The target is a bacterial hydrogenase formation chaperone of the HypC/HybG/HupF family.

Target sequence: MCLAIPMKVIEVKEETAKVECEGIIRDVNIQFLKGVKKGDYLIIHAGIAIEKLDKKEAEKTLRIIKNEIYR

Starting antibody Fv: VH: EVQLQQSGAELVKPGASVKLSCTASGFTITGLLIHWVKQRPEKGLEWIGRIRPKDGDTKYDPKFQDKATITADTSSNTAYLQLSSLTSEDTAVYYCAGLDKSNNVYWGQGTTLTVSS VL: DIQMTQSPASLSASVGETVTITCRASGNITYFLAWYQQKQGKSPQLLVYNANSLADGVPSRFSGSGSGTQYSLKINSLQPEDFGSYYCQHTVRYPQTFGGGTKLEIK

All structures and effects on binding described here come from computational prediction, not from measurement.

Variant 1. What happens when the starting design, the first parent, receives H:Asp55Ser and H:Asp100Glu? (H: and L: mark the antibody's heavy and light chains, each numbered sequentially; residues without a prefix are the target's.)

Result: Computed binding goes down sharply. In the parent, H:Asp55 in CDR-H2 only grazes Lys34, and H:Asp100 in CDR-H3 only grazes Phe32 and Ile48. The variant cannot be placed reliably on the target, and such light contacts do not explain why.

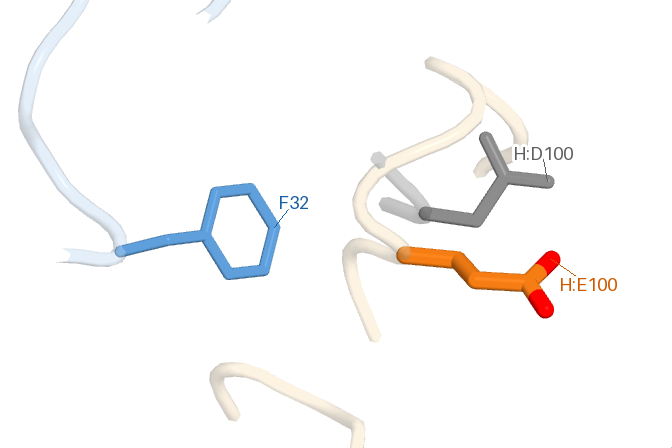
H:Asp100Glu near target Phe32, with the old side chain in gray, the new one in orange and target residues in blue. Here and below, any dashes link polar atoms that lie close in one sampled model; the description keeps to bonds found in a majority of the models.

Variant 2. How does H:Asn103Val, in CDR-H3, compare with the parent?

Result: It is predicted to bind far more weakly. The asparagine hydrogen-bonds to the backbone of Ala46 and rests against Ile48, whereas the valine variant has no dependable binding mode. Valine's branched, nonpolar side chain cannot donate a hydrogen bond and probably fits this spot poorly.

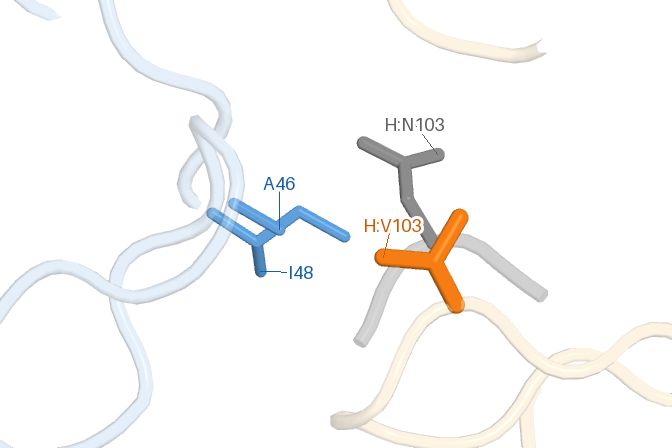
H:Asn103Val with target Ala46 and Ile48.

Variant 3. What is the effect of L:Phe32Tyr together with L:Val92Lys?

Result: The predicted effect is strongly negative. L:Phe32 in CDR-L1 lies across Thr16, Asp27, Val28 and Asn29, while L:Val92 in CDR-L3 just reaches Glu15 and Thr16. With a hydroxyl added to one and a charge to the other, the complex becomes uncertain. This pair alone cannot show which matters.

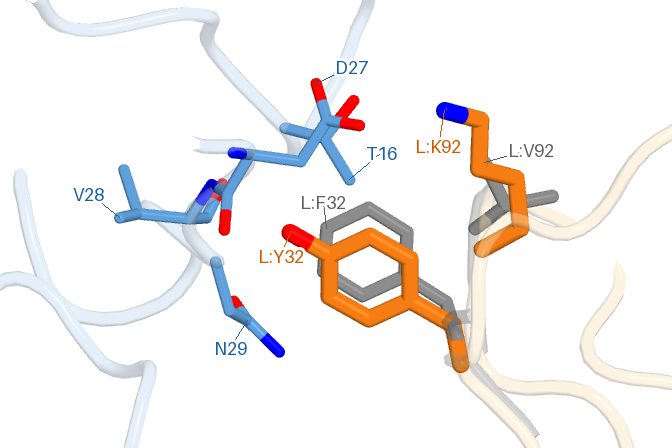
L:Phe32Tyr and L:Val92Lys with target Thr16, Asp27, Val28 and Asn29.

Variant 4. How does CDR-H2 respond to H:Arg50Lys and H:Arg52Lys?

Result: The calculation disfavors the pair. H:Arg50 only brushes Glu15, and its replacement has no consistent contact. H:Arg52 hydrogen-bonds to the Gln31 backbone and leans on Phe32; the lysine keeps that packing but bonds to the Phe32 backbone instead. H:Asp55 gains a salt bridge to Lys34, while L:Gln96 loses its hydrogen bond to Gln31. Both charges survive, so the cost may lie in the weakened hold on Gln31.

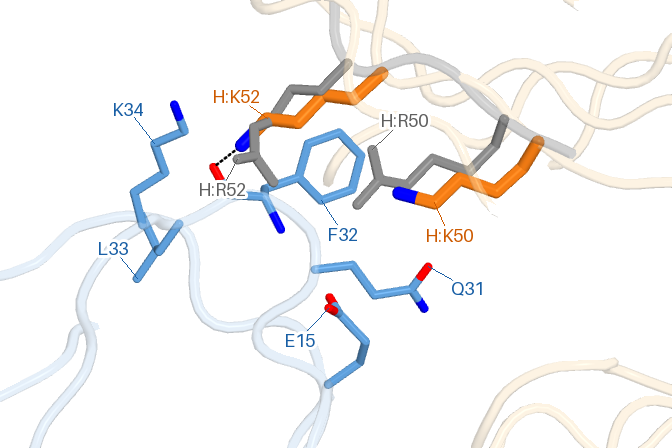
H:Arg50Lys and H:Arg52Lys with target Glu15, Gln31, Phe32 and Lys34.

Variant 5. What follows from combining H:Arg52Thr with L:Thr30Tyr?

Result: Computed binding falls steeply, and no trustworthy pose emerges. Threonine is probably too short to reproduce the contacts of H:Arg52 with Gln31 and Phe32. However, the tyrosine adds bulk in CDR-L1, where L:Thr30 only skims Asp27, and could also contribute.

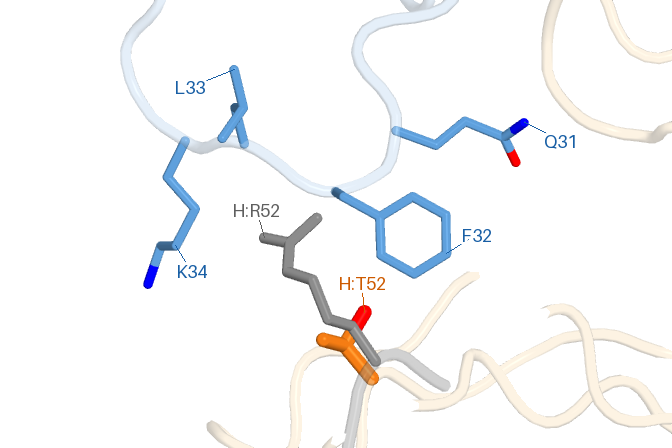
H:Arg52Thr with target Gln31, Phe32, Leu33 and Lys34.

Variant 6. How do H:Asp100Trp and L:Val92Ser fare together?

Result: They are strongly disfavored by the calculation. Both original residues make only marginal contact, H:Asp100 with Phe32 and Ile48, and L:Val92 with Glu15 and Thr16. The variant's position on the target is unresolved. H:Asp100 may help shape its loop, but the contacts do not settle the cause.

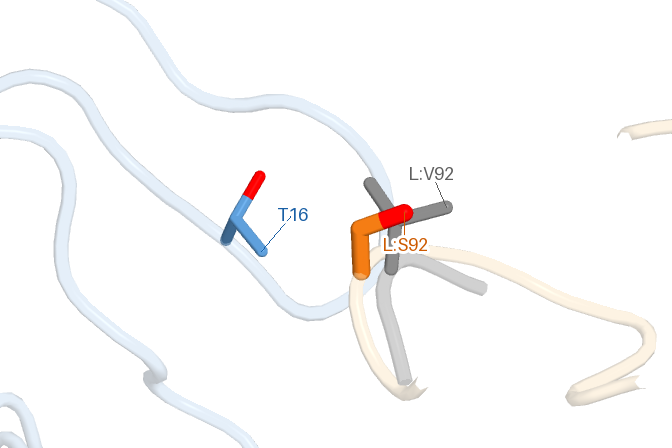
L:Val92Ser beside target Thr16.

Variant 7. What does H:Lys101Pro do in CDR-H3?

Result: This variant is predicted to bind more weakly. The lysine packs against Phe32 and Ile50, presumably using its long hydrocarbon stem. Proline lacks that reach and restricts the backbone, either of which could explain why the variant finds no convincing pose.

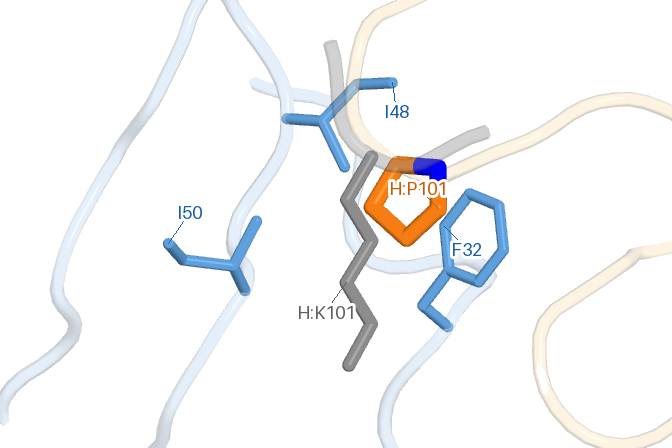
H:Lys101Pro with target Phe32, Ile48 and Ile50.

Variant 8. What is the effect of L:Tyr94Arg in CDR-L3?

Result: Computed binding goes up. The tyrosine lies against Glu15 and hydrogen-bonds to Glu15 and Gln31. Arginine trades these contacts for packing and a salt bridge with Glu14, and elsewhere L:Thr30 settles against Asp27. A long, positive side chain appears to suit this acidic target loop better than a neutral ring. This variant becomes the parent.

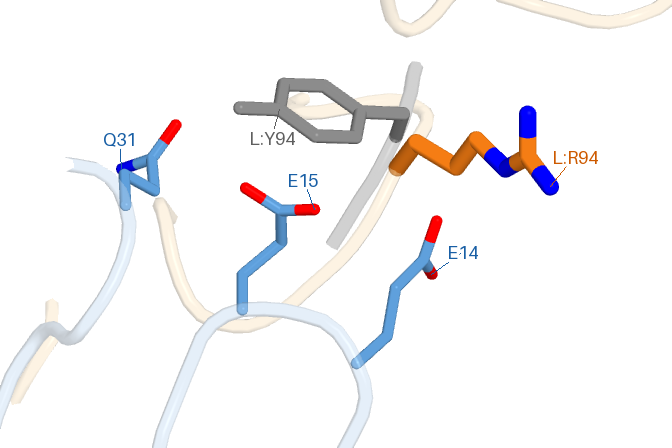
L:Tyr94Arg with target Glu14, Glu15 and Gln31.

Variant 9. How does the new parent respond to L:Phe32Tyr alone?

Result: The predicted effect is negative and large. Tyrosine keeps the packing on Thr16, Asp27 and Val28 but loses Asn29, and H:Leu99 loses contact with the target's Phe32. The added hydroxyl may not fit, shifting the antibody enough to disturb the heavy chain too. This mutation could also account for the outcome of variant 3.

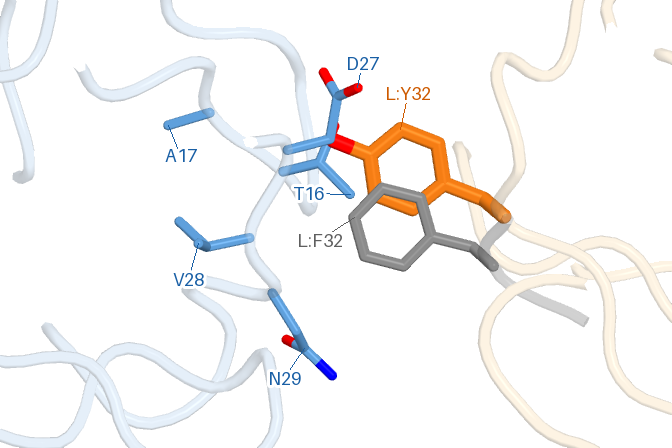
L:Phe32Tyr with target Thr16, Asp27, Val28 and Asn29.

Variant 10. What happens with H:Leu33Tyr plus H:Lys101Met?

Result: Much weaker binding is predicted. In the parent, H:Leu33 in CDR-H1 sits against Gln31 and Phe32, and H:Lys101 against Phe32 and Ile50. The variant has no well-defined binding mode. A bulky ring and a lost charge both alter the surroundings of the target's Phe32, and their effects cannot be separated here.

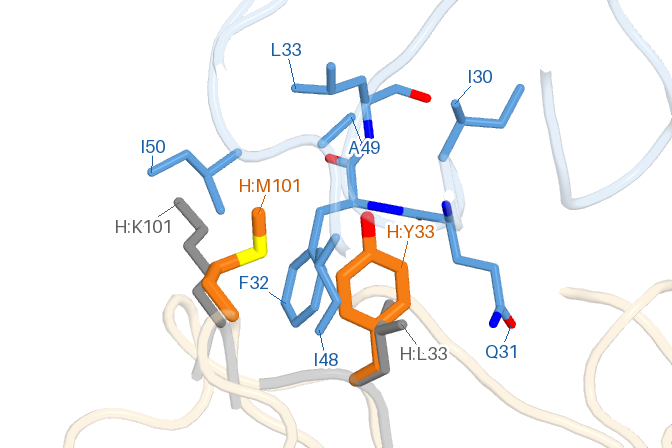
H:Leu33Tyr and H:Lys101Met, laid onto the parent's pose, with target Gln31, Phe32, Ile48 and Ile50.

Variant 11. How does H:Leu33Met compare with the parent?

Result: Computed binding goes down. Methionine still packs against Gln31 and Phe32, but the hydrogen bond from L:Gln96 to Gln31 disappears. Hydrophobicity alone seems insufficient here: leucine's compact, branched shape may help hold Gln31 where the light chain can reach it.

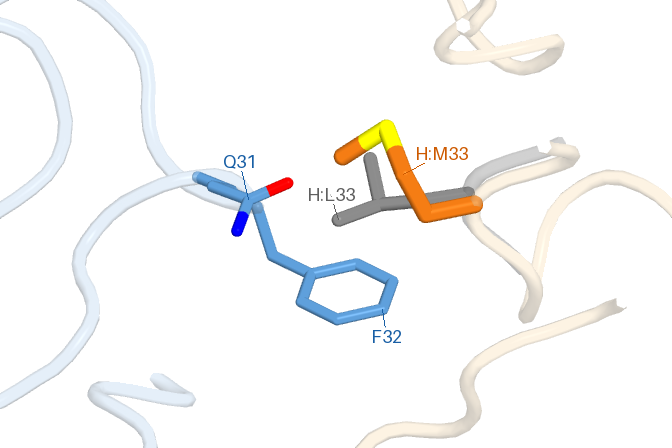
H:Leu33Met with target Gln31 and Phe32.

Variant 12. What does H:Arg52Lys do by itself?

Result: It is disfavored by the calculation. Lysine keeps the hydrogen bond to the Gln31 backbone but packs against Gln31 instead of Phe32. H:Asp55 gains a salt bridge to Lys34 and L:Val92 meets Thr16 and Asn29, while L:Arg94 loses its packing on Glu14. The gains evidently do not compensate. Arginine's broad, flat guanidinium group may engage Gln31 and Phe32 together in a way lysine cannot.

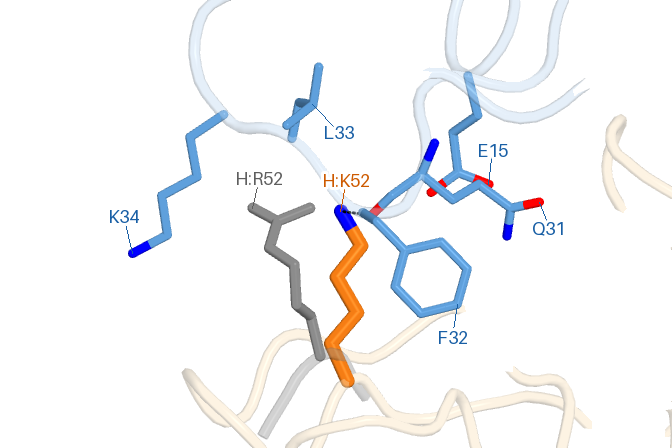
H:Arg52Lys with target Glu15, Gln31, Phe32 and Lys34.

Variant 13. What comes of pairing L:Phe32Trp with L:Asn50Ile?

Result: The variant is predicted to bind much more weakly. Tryptophan retains the contacts with Thr16, Asp27, Val28 and Asn29 and extends to Gly47, and L:Thr30 gains a hydrogen bond to Asp27. In CDR-L2, isoleucine gives up the asparagine's hydrogen bond to the Ala46 backbone and merely grazes Ala46 and Gly47. The oversized ring, the lost bond or both may be responsible; broader contact need not mean a better fit.

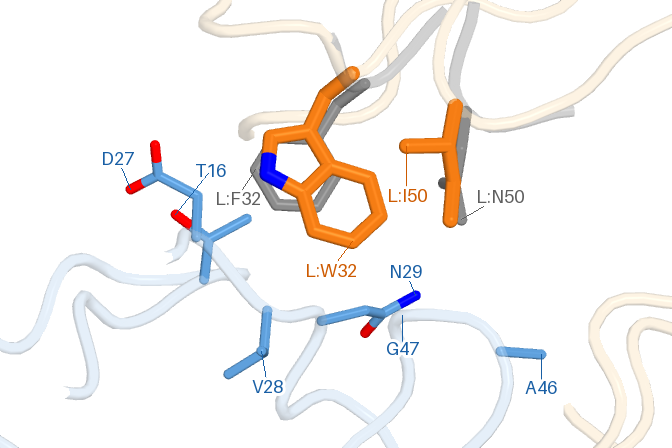
L:Phe32Trp and L:Asn50Ile with target Thr16, Asp27, Asn29, Ala46 and Gly47.

Variant 14. How do H:Leu33Ser and H:Leu99Phe perform together?

Result: Computed binding drops a long way. Both leucines touch the target's Phe32, and H:Leu33 also meets Gln31. With one made small and polar and the other enlarged, the antibody cannot be positioned with confidence. The pair probably spoils the fit around the target's ring, though neither mutation can be singled out.

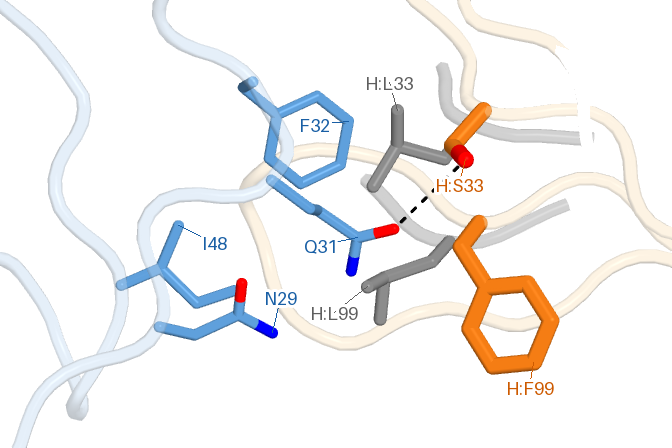
H:Leu33Ser and H:Leu99Phe with target Asn29, Gln31, Phe32 and Ile48.

Variant 15. What is the effect of H:Leu33Phe alone?

Result: The calculation strongly disfavors it. Leucine's packing on Gln31 and Phe32 gives way to an uncertain complex. Since variants with tyrosine, methionine and serine here also fall behind, the site probably calls for leucine's particular size and shape.

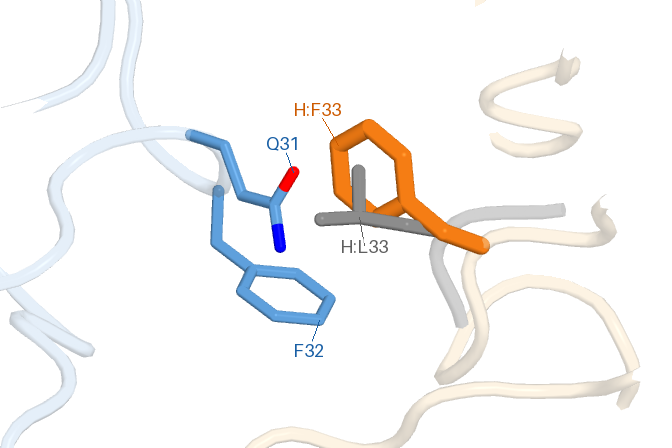
H:Leu33Phe with target Gln31 and Phe32.

Variant 16. How does CDR-H3 respond to H:Asp100Gly and H:Asn103Ser?

Result: The predicted effect is strongly negative. Glycine, like the aspartate, only skims Phe32 and Ile48. Serine preserves the hydrogen bond to the Ala46 backbone but loses the packing on Ile48. Asparagine may be valuable because it does both jobs, although glycine could also make the loop too flexible.

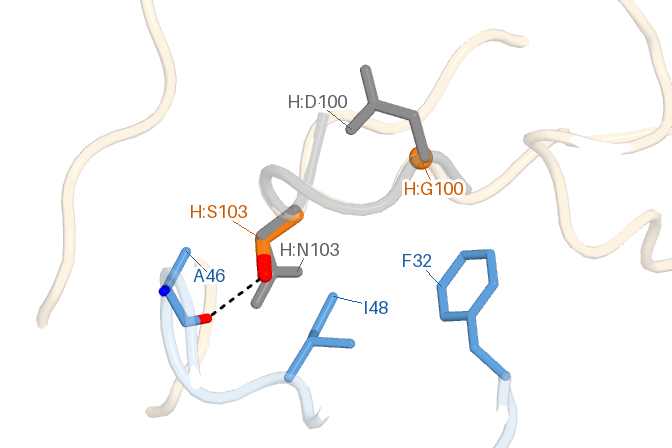
H:Asp100Gly and H:Asn103Ser with target Phe32, Ala46 and Ile48.

Variant 17. What happens when H:Leu32Met accompanies H:Arg52Lys?

Result: Computed binding goes down markedly. H:Leu32 in CDR-H1 hardly reaches the target's Phe32, and the same is true of methionine. The lysine keeps the bond to the Gln31 backbone but loses the packing on Phe32, and L:Arg94 again stops packing on Glu14. The drop exceeds that of variant 12, so methionine may add a cost that its own contacts do not explain.

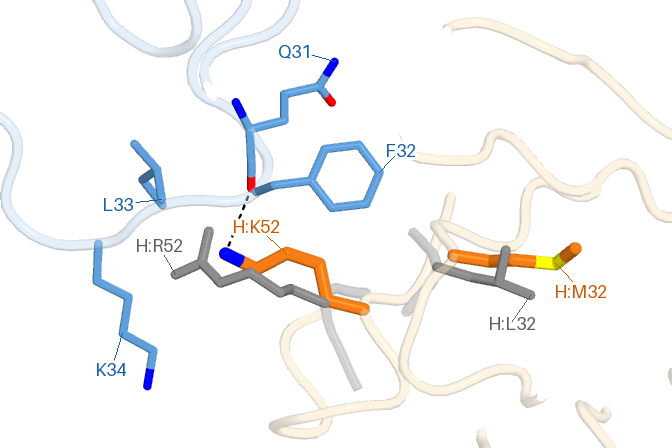
H:Leu32Met and H:Arg52Lys with target Gln31, Phe32, Leu33 and Lys34.

Variant 18. How does H:Arg50Lys fare alongside L:Val92Tyr?

Result: The pair is predicted to bind more tightly. In this parent, H:Arg50 forms a salt bridge to Glu15 and a hydrogen bond to Gln31, and lysine preserves both. Tyrosine packs against Thr16, which the valine only brushed. Nearby, L:Tyr31 now rests on Asp27 and hydrogen-bonds to its backbone, and L:Arg93 gains a salt bridge to Glu14. The larger ring may seat the light chain more snugly, but neither mutation was tried alone. Both are kept.

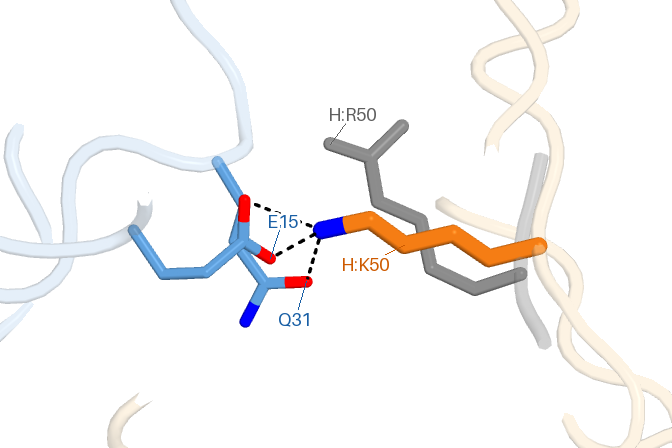
H:Arg50Lys with target Glu15 and Gln31.

Variant 18 is the best design overall, carrying H:Arg50Lys, L:Val92Tyr and L:Tyr94Arg. It has a confidently modelled interface and is predicted to bind far more tightly than the starting design.

Final sequence: VH: EVQLQQSGAELVKPGASVKLSCTASGFTITGLLIHWVKQRPEKGLEWIGKIRPKDGDTKYDPKFQDKATITADTSSNTAYLQLSSLTSEDTAVYYCAGLDKSNNVYWGQGTTLTVSS VL: DIQMTQSPASLSASVGETVTITCRASGNITYFLAWYQQKQGKSPQLLVYNANSLADGVPSRFSGSGSGTQYSLKINSLQPEDFGSYYCQHTYRRPQTFGGGTKLEIK

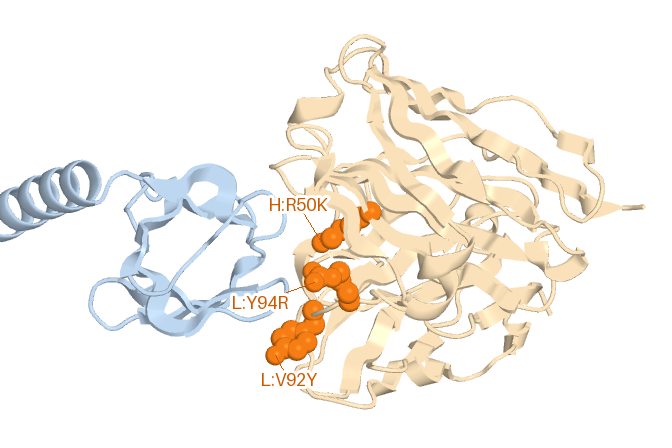
The whole final complex, with the target in pale blue, the antibody in pale orange and the side chains that differ from the start as orange spheres.

For this target, the predictions favor positive charge facing Glu14 and Glu15. In the best design L:Arg94 forms salt bridges to both, with L:Arg93 also pairing with Glu14 and H:Lys50 with Glu15. Beside them, Gln31 takes hydrogen bonds from H:Lys50, L:Gln96 and, at its backbone, H:Arg52.

Around the target's Phe32, the predictions favor close packing by the leucines H:Leu33 and H:Leu99 and the long side chains of H:Arg52 and H:Lys101, the last also reaching Ile50. Small polar residues suit the neighboring patch: H:Ser102 bonds to His45, and H:Asn103 bonds to the Ala46 backbone while touching Ile48. The strands carrying Thr16 and Asp27 to Asn29 are best met by aromatic rings, with an unsubstituted phenyl ring at L:Phe32, flanked by L:Tyr31 and L:Tyr92.

The calculations argue against enlarging L:Phe32, reshaping H:Leu33, shortening H:Arg52 even to lysine, and putting proline at H:101 or valine at H:103. H:Asp100 also deserves caution despite its slight contact, since every variant that changes it is disfavored, though always with a second mutation. Overall, they favor leaving the packing around the target's Phe32 intact while building up contact with the acidic loop and adjacent Thr16.